Designing a nanobody against a four-helix bundle copper-binding protein

The target is a four-helix bundle copper-binding protein from Lewinellaceae, or possibly one domain of it. The site is a largely helical surface mixing charged and hydrophobic side chains.

Target sequence: MPAPITPAYTEYLVRCRACLGMCRHCLEETTPEEACHESLPDVILALEVATILIELRSEEAYDKLRSCAEACAFSATNWEEYAHPFTRQCASACRMVFDYWCANADTISTIC

Starting nanobody: QVQLQESGGGLVQAGGSLRLSCAASGNIKRIAVTGWYRQAPGKEREFVASISWLGITDYADSVKGRFTISRDNAKNTVYLQMNSLKPEDTAVYYCAVATGFNTDTEEGYAYWGQGTQVTVSS

A model of the two together, with the target as the first chain:
Amino acid sequence: MPAPITPAYTEYLVRCRACLGMCRHCLEETTPEEACHESLPDVILALEVATILIELRSEEAYDKLRSCAEACAFSATNWEEYAHPFTRQCASACRMVFDYWCANADTISTIC
Amino acid sequence: QVQLQESGGGLVQAGGSLRLSCAASGNIKRIAVTGWYRQAPGKEREFVASISWLGITDYADSVKGRFTISRDNAKNTVYLQMNSLKPEDTAVYYCAVATGFNTDTEEGYAYWGQGTQVTVSS
């Protein structure tokens, strides 16, 4: 039996899944002409990879979660320039993932 | 679309230094990671160094301590400072750009430069 998911990783899963749902909704409700549309697939993939690796207890989970947090910050920053309602909701959800990483990373202050 | 223009390659004696430049143009807001790869004759292309949007750097073990990647955002240019060069560093050096952060392999890089030759003589 794999080890239980740690409390910290459980909190990441909650936030990543919420962000993923919001980003998927945004992709459904936006068109290719809208600014967020180009980057939504990239951040969705990053969120999916991070959640899967945490669930599998992969030793790569930490590195992919960091990359996911960076992808979330990248997307939120780019989306804040555009005043679309779904973009703002996605940016807020992505920022929550990034902020939690920054508050709880043991050794990572370089992206914060 | 992102266009990349590499420069700075050349011939140098072992122990010498070169600085490679990768100037980016086009849709530069979409640049998440910029990396350098190299390919020596008869070998597979290999990772050298990368720098992320937030400035996180990564290096191949073979170049750590000798090569430094950096970025000048005002010029949209990434640099590879190569010091203490060895004949083994002889290769064509490629700049590459990813629009996402899944860059474990070169398939994560969507845009590539033409390459610049670096030759290190004994």
């Amino acid at each position: 039996m794999p080890a239980p998911i740690t409390p910290a990783y459980t909190e990441y899963l909650v936030r990543c899944r919420a962000c993923l749902g919001m980003c998927r909704h945004c992709l459904e409700e936006t068109t290719p002409e809208e600014a967020c549309h180009e980057s939504l697939p990239d951040v969705i993939l990053a969120l999916e990879v991070a959640t899967i690796l945490i669930e599998l207890r992969s030793e790569e989970a930490y590195d992919k979660l960091r990359s996911c947090a960076e992808a979330c910050a990248f997307s939120a920053t780019n989306w804040e320039e555009y005043a679309h309602p779904f973009t703002r909701q996605c940016a807020s959800a992505c920022r929550m993932v990034f902020d939690y990483w920054c508050a709880n990373a043991d050794t990572i202050s370089t992206i914060c | 679309q992102v266009q990349l223009q590499e420069s700075g390659g050349g011939l140098v004696q072992a122990g010498g230094s070169l600085r490679l430049s990768c100037a980016a143009s086009g849709n530069i807001k979409r640049i998440a990671v910029t990396g350098w790869y190299r390919q020596a004759p008869g070998k597979e292309r290999e990772f050298v160094a990368s720098i992320s949007w937030l400035g996180i750097t990564d290096y191949a073990d073979s170049v750590k301590g000798r090569f430094t990647i950096s970025r000048d955002n005002a010029k949209n240019t990434v640099y590879l400072q190569m010091n203490s060069l060895k004949p083994e560093d002889t290769a064509v050096y490629y700049c590459a750009v990813a629009t996402g952060f899944n860059t474990d392999t070169e398939e994560g890089y969507a845009y590539w430069g033409q390459g610049t030759q670096v030759t290190v003589s004994s």

All structures and outcomes here come from computer prediction, and none is measured. Residues are numbered sequentially along each chain, without an antibody numbering scheme. Substitutions are always in the nanobody, and each variant is built on and compared with the baseline, the best design so far.

1. W53Y/F101R replaces two aromatic residues: W53 in CDR2, which rests on the target's A73, F74 and T77, and F101 in CDR3, which lies against its E70, A71 and F74. Does this compromise binding? Yes, severely, in the prediction. No reliable pose emerges. Shrinking one ring and trading the other for a charge probably leaves the target's F74 poorly covered, though either substitution could be responsible.

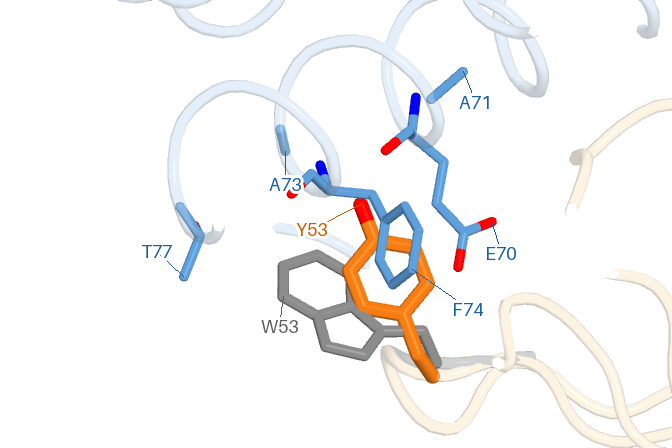
W53Y, laid onto the baseline pose, beside target E70, A71, A73, F74 and T77, with the old side chain gray, the new one orange and target residues blue. Each close-up shows one of several predicted models, with close polar atoms joined by dashes; the text goes by what most predictions agree on, which may be fewer bonds.

2. S52L replaces a CDR2 serine that hydrogen-bonds to the target's E70. Is the variant a stronger or weaker binder than the baseline? Much weaker, as modelled, with no dependable placement on the target. Leucine's side chain cannot donate a hydrogen bond, so it likely deprives the carboxylate of a polar partner.

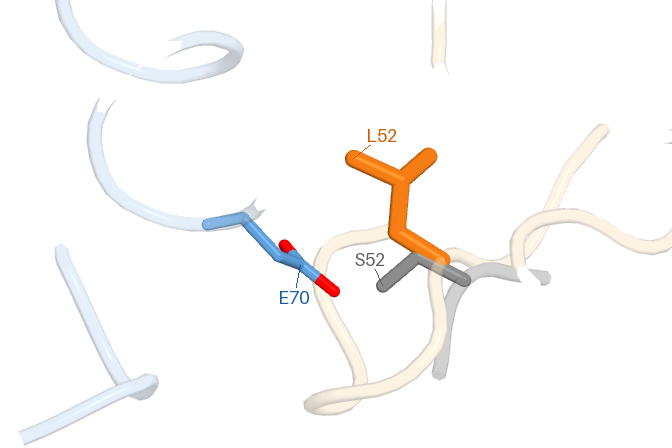
S52L beside the target's E70.

3. K29N/S52K changes K29 in CDR1, which only grazes the target's F74, N78 and E81, and removes the S52 hydrogen bond to E70. Is the effect on affinity positive, negative or null? It is predicted to be strongly negative, and the docking becomes uncertain. Lysine could in principle pair with glutamate, but may not reproduce serine's short-range geometry; K29N may also contribute.

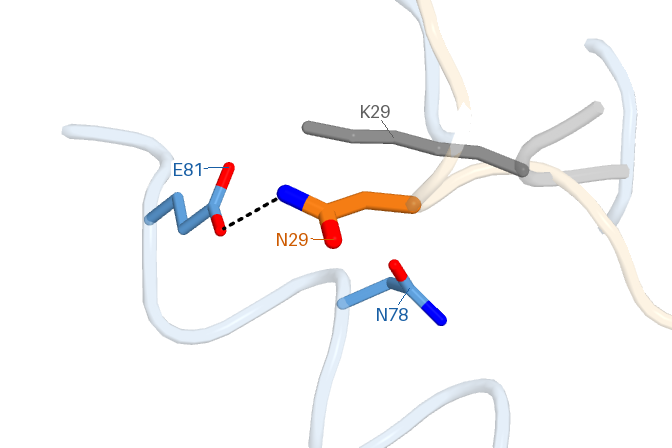
K29N near the target's N78 and E81.

4. F101W enlarges the CDR3 ring lying against the target's E70, A71 and F74. Which better describes the variant, a stronger binder or a weaker one? A stronger binder, by prediction, and it becomes the baseline. Tryptophan keeps the same three partners, probably covering them more fully. Elsewhere, the nanobody's R30 gains a salt bridge to the target's D42, while its A32 loses contact with F74.

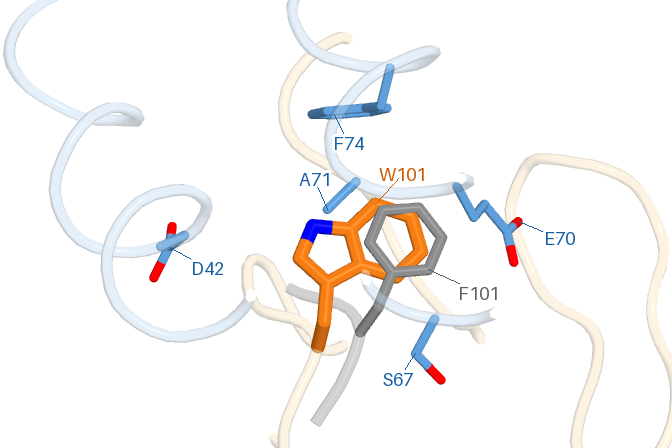
F101W among the target's D42, S67, E70, A71 and F74.

5. I31L/D104Y alters I31 in CDR1, which brushes the target's F74, and D104 in CDR3, which forms a salt bridge with its K64. What happens to complex formation? It is predicted to be heavily disfavoured, with no trustworthy arrangement of the chains. Losing the charge pair is a plausible cause, but the change of branching at position 31 could matter too.

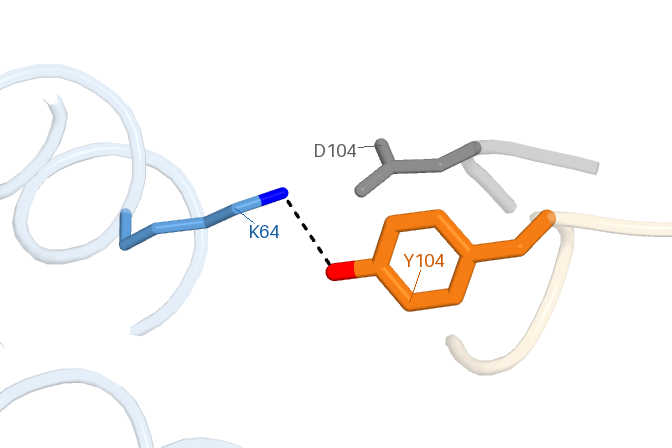
D104Y beside the target's K64.

6. I56G/G100P removes the CDR2 side chain that leans on the target's R66 and I111, and puts proline in place of a CDR3 glycine just reaching its D42. Is binding compromised? Yes, the model expects a large loss and finds no convincing pose. Glycine gives up packing, while proline restricts the backbone next to the nanobody's W101; either might unsettle the interface.

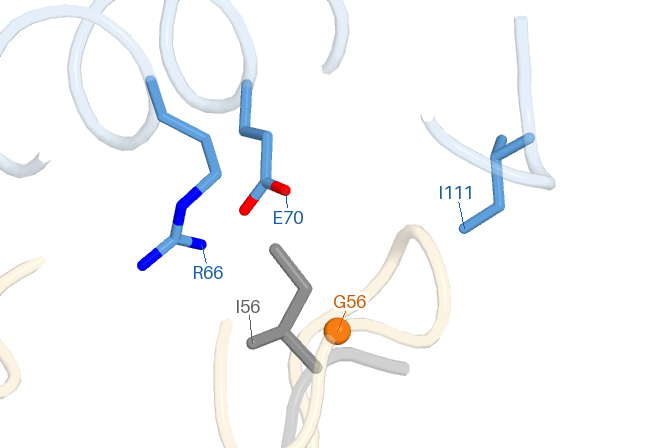
I56G near the target's R66, E70 and I111.

7. K29G/L54D changes two contact residues. In the baseline, K29 has a backbone hydrogen bond to the target's N78 and a salt bridge to E81, while L54 in CDR2 touches E70 and I111 and hydrogen-bonds to E70 through the backbone. Does the variant bind more strongly or more weakly? Far more weakly, as computed, without a settled binding mode. Aspartate would put a negative charge near E70 where a hydrophobic group sat, and glycine forfeits the salt bridge, so both are suspects.

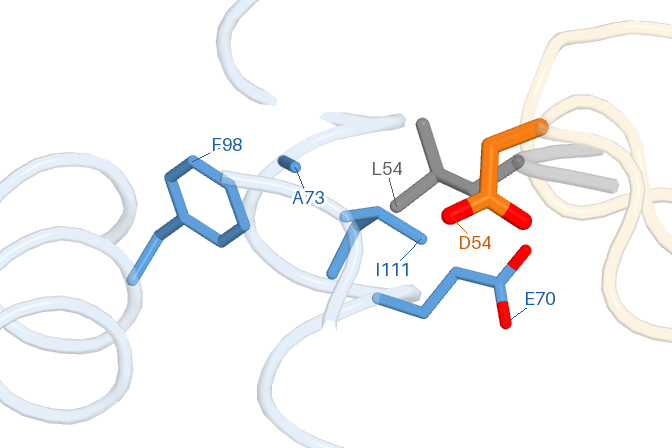
L54D, laid onto the baseline pose, with the target's E70, A73, F98 and I111.

8. W101I swaps the ring covering the target's E70, A71 and F74 for a branched aliphatic group. Is the effect on affinity positive, negative or null? Sharply negative, in the prediction, and the nanobody is no longer placed with confidence. Hydrophobicity alone seems insufficient here: isoleucine lacks the reach and flat face of phenylalanine or tryptophan.

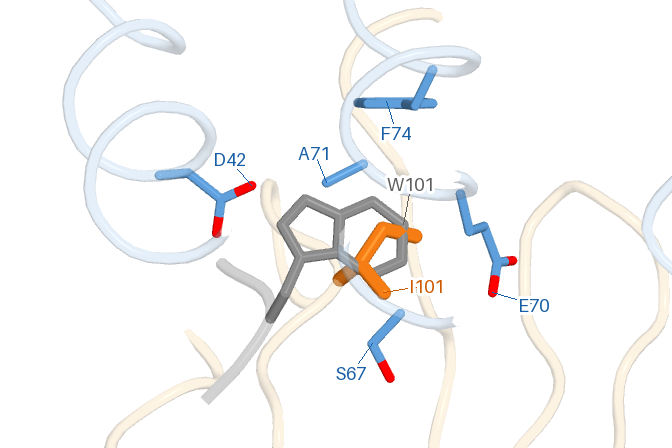
W101I among the target's D42, S67, E70, A71 and F74.

9. W53R replaces the tryptophan that covers the target's A73, F74 and T77 and makes a backbone hydrogen bond to E70. Which fits better, a stronger binder or a weaker one? A much weaker one is predicted, with no credible pose. A flexible, charged side chain is probably a poor match for this mostly nonpolar patch, even with a glutamate nearby.

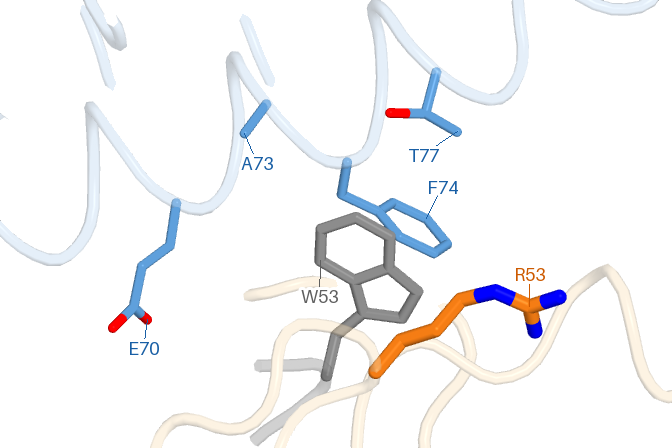
W53R beside the target's E70, A73, F74 and T77.

10. R30K/S52N changes R30 in CDR1, which lies against the target's E38 and forms salt bridges with E38 and D42, along with S52, the partner of E70. How does complex formation fare? It is predicted to be strongly disfavoured, and the pose becomes unreliable. Charge and polarity are preserved, so geometry may be at issue: lysine spans two carboxylates less readily than arginine, and asparagine is bulkier than serine. Their effects cannot be separated.

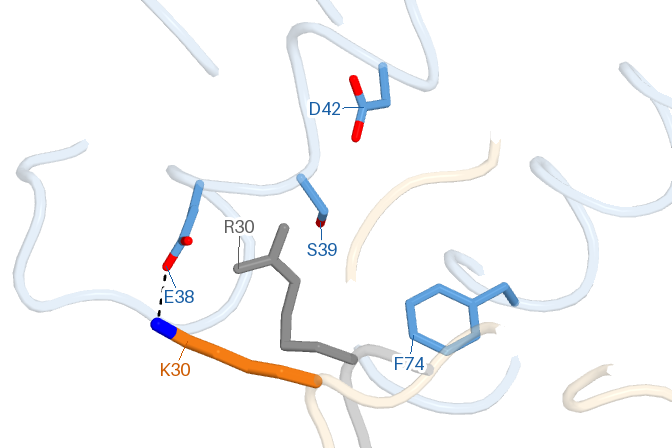
R30K near the target's E38, S39, D42 and F74.

11. I28T changes a CDR1 residue with no lasting target contact. Does it compromise binding? No, predicted binding is about the same, and the baseline stays. Threonine makes no steady contact either. The neighbouring K29 loses its salt bridge to the target's E81, which suggests that this bridge contributes little.

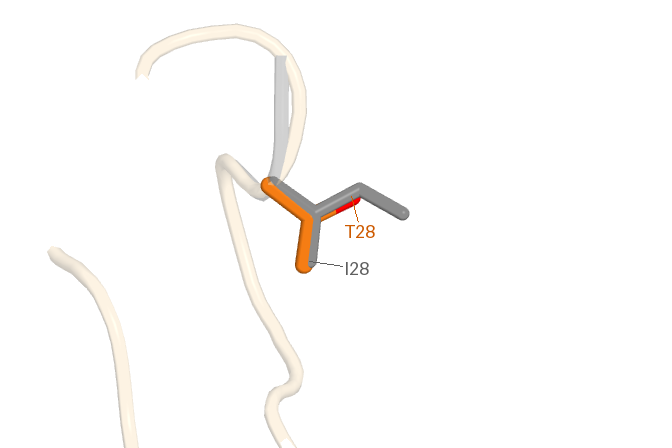
I28T, with no target residue close enough to be drawn.

12. G55N adds a side chain to a CDR2 glycine that lightly touches the target's E70. Is the variant stronger or weaker than the baseline? Weaker, as modelled. Asparagine finds no steady partner on the target. The contacts do not explain the loss, though glycine may suit the shape of this loop better.

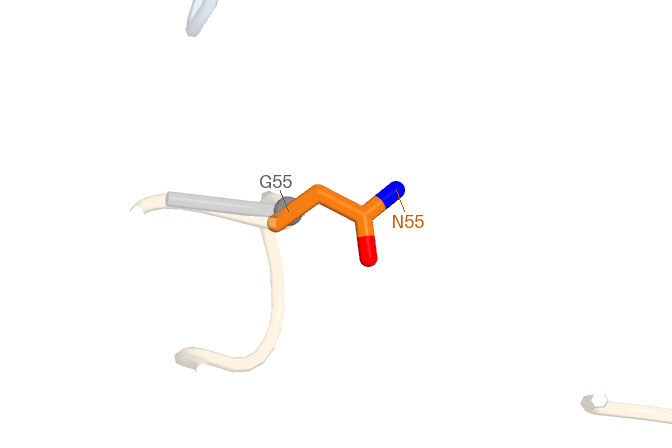
G55N, with no target residue near enough to show.

13. R30N removes the arginine that bridges the target's E38 and D42. Is the effect on affinity positive, negative or null? The computed effect is large and negative. Asparagine merely skims the target's F74, and both salt bridges are gone. This single substitution suggests that the acidic pair needs a long, positively charged partner.

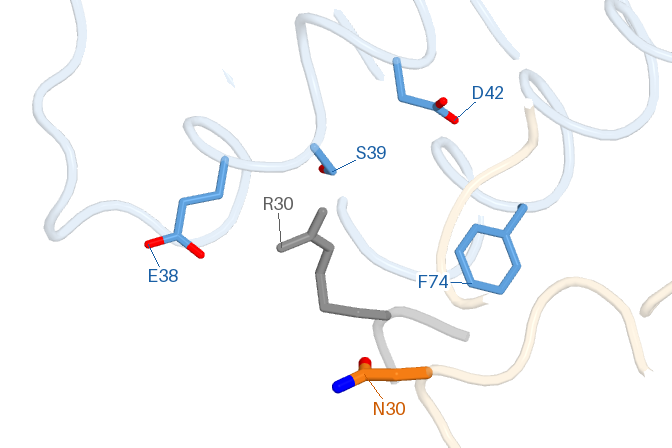
R30N near the target's E38, S39, D42 and F74.

14. I56Y/N102F introduces two aromatic rings. I56 rests on the target's R66 and I111; N102 in CDR3, hydrogen-bonded to its K64 in the starting design, has no steady contact in the baseline. Which describes the variant, a stronger binder or a weaker one? A stronger one is predicted, and both substitutions carry forward. Y56 lies against R66 and E70, F102 nestles against the target's L45, A46, V49 and K64, and the nanobody's L54 gains contact with target F98. Covering a new hydrophobic patch with F102 is an attractive explanation, but neither substitution is tested alone.

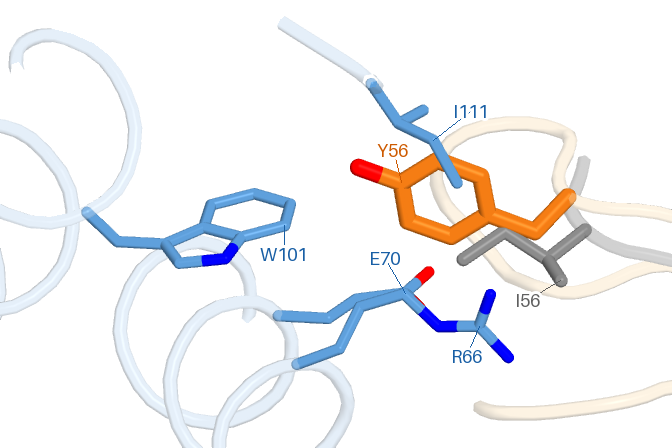
I56Y with the target's R66, E70, W101 and I111.

15. S52R/W101L replaces the serine bonded to the target's E70 and the tryptophan covering its E70, A71 and F74. What is the outcome for complex formation? It is predicted to be disfavoured. R52 packs against E70 and forms a salt bridge with it, and L101 keeps tryptophan's three partners, but the pose shifts. The nanobody's A32 gains contact with F74, and F102 with D42 and A71; R30 loses its packing on E38 and its bridge to D42, and Y56 leaves E70. The interface can evidently accommodate these residues, but the rearrangement seems to cost more than it returns.

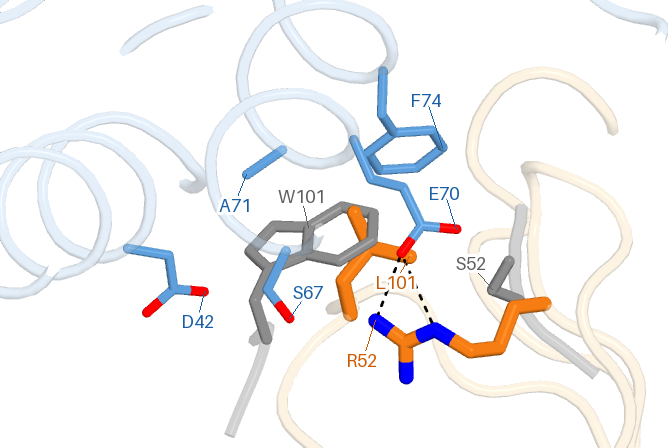
W101L and S52R among the target's D42, S67, E70, A71 and F74.

16. Y56I/T99R restores isoleucine where tyrosine touches the target's R66 and E70, and changes T99 in CDR3, which is only marginally in contact with its D42. Does this compromise binding? Yes, greatly, according to the model. I56 retains R66 alone, and R99 still only grazes D42, forming no salt bridge. Since isoleucine served in earlier baselines, arginine may be disturbing CDR3, but the contacts do not account for so large a drop.

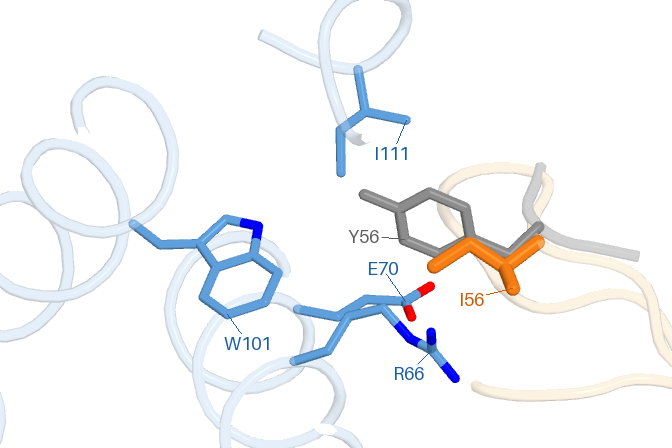
Y56I with the target's R66, E70, W101 and I111.

17. K29R/Y56R replaces K29, with its backbone hydrogen bond to the target's N78 and salt bridge to E81, and Y56, which lies against R66 and E70. Is the variant a stronger or weaker binder? Stronger, by prediction, and it becomes the baseline. R29 keeps the backbone bond without the salt bridge, and R56 packs against the target's R66 despite their like charges. Arginines can stack on one another, but these contacts do not explain the gain, and neither substitution can be credited alone.

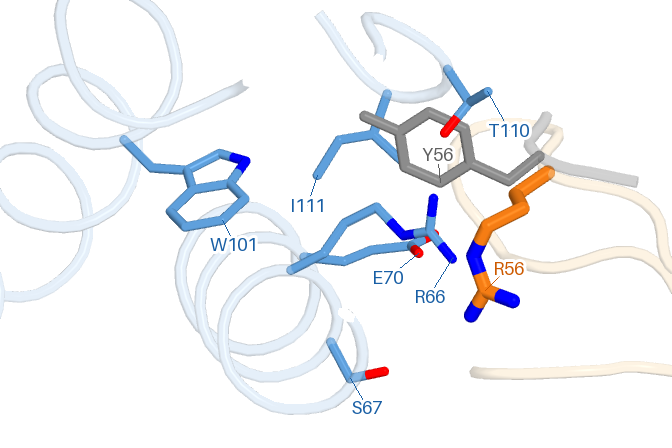
Y56R with the target's R66, S67, E70, W101, T110 and I111.

The best design overall carries K29R/I56R/F101W/N102F. It is predicted to bind far better than the starting nanobody, with a confidently modelled interface.

Final nanobody: QVQLQESGGGLVQAGGSLRLSCAASGNIRRIAVTGWYRQAPGKEREFVASISWLGRTDYADSVKGRFTISRDNAKNTVYLQMNSLKPEDTAVYYCAVATGWFTDTEEGYAYWGQGTQVTVSS

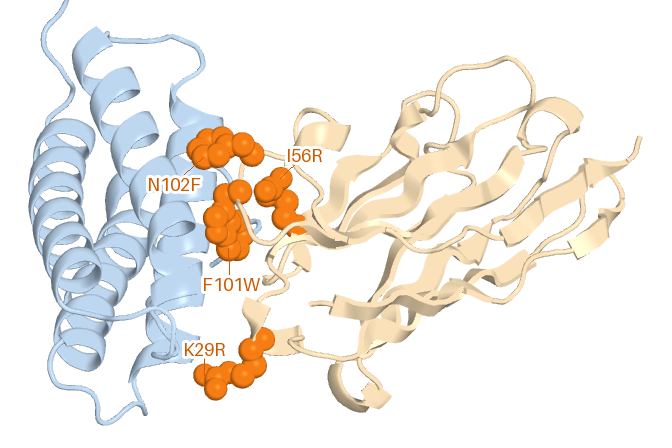
The final complex, with the target pale blue, the nanobody pale orange and the side chains that differ from the start as orange spheres.

What does this target want from a binder? The predictions favour large aromatic side chains around the target's F74, with tryptophan at nanobody positions 53 and 101. They favour S52 as a small hydrogen-bonding partner for the target's E70, and R30 to span its E38 and D42. Glycine is preferred to asparagine at nanobody position 55.

On evidence from combined substitutions only, they also favour F102 over the target's L45, A46 and V49, L54 against its F98 and I111, and D104 paired with its K64. Arginine at nanobody positions 29 and 56 is favoured as a pair, for unclear reasons, while position 28 tolerates threonine.

The predictions argue against trading the central rings for aliphatic or charged groups, enlarging S52 or shortening R30. They also discourage adding a charge simply because an opposite one lies nearby: across this site, shape appears to matter as much as charge.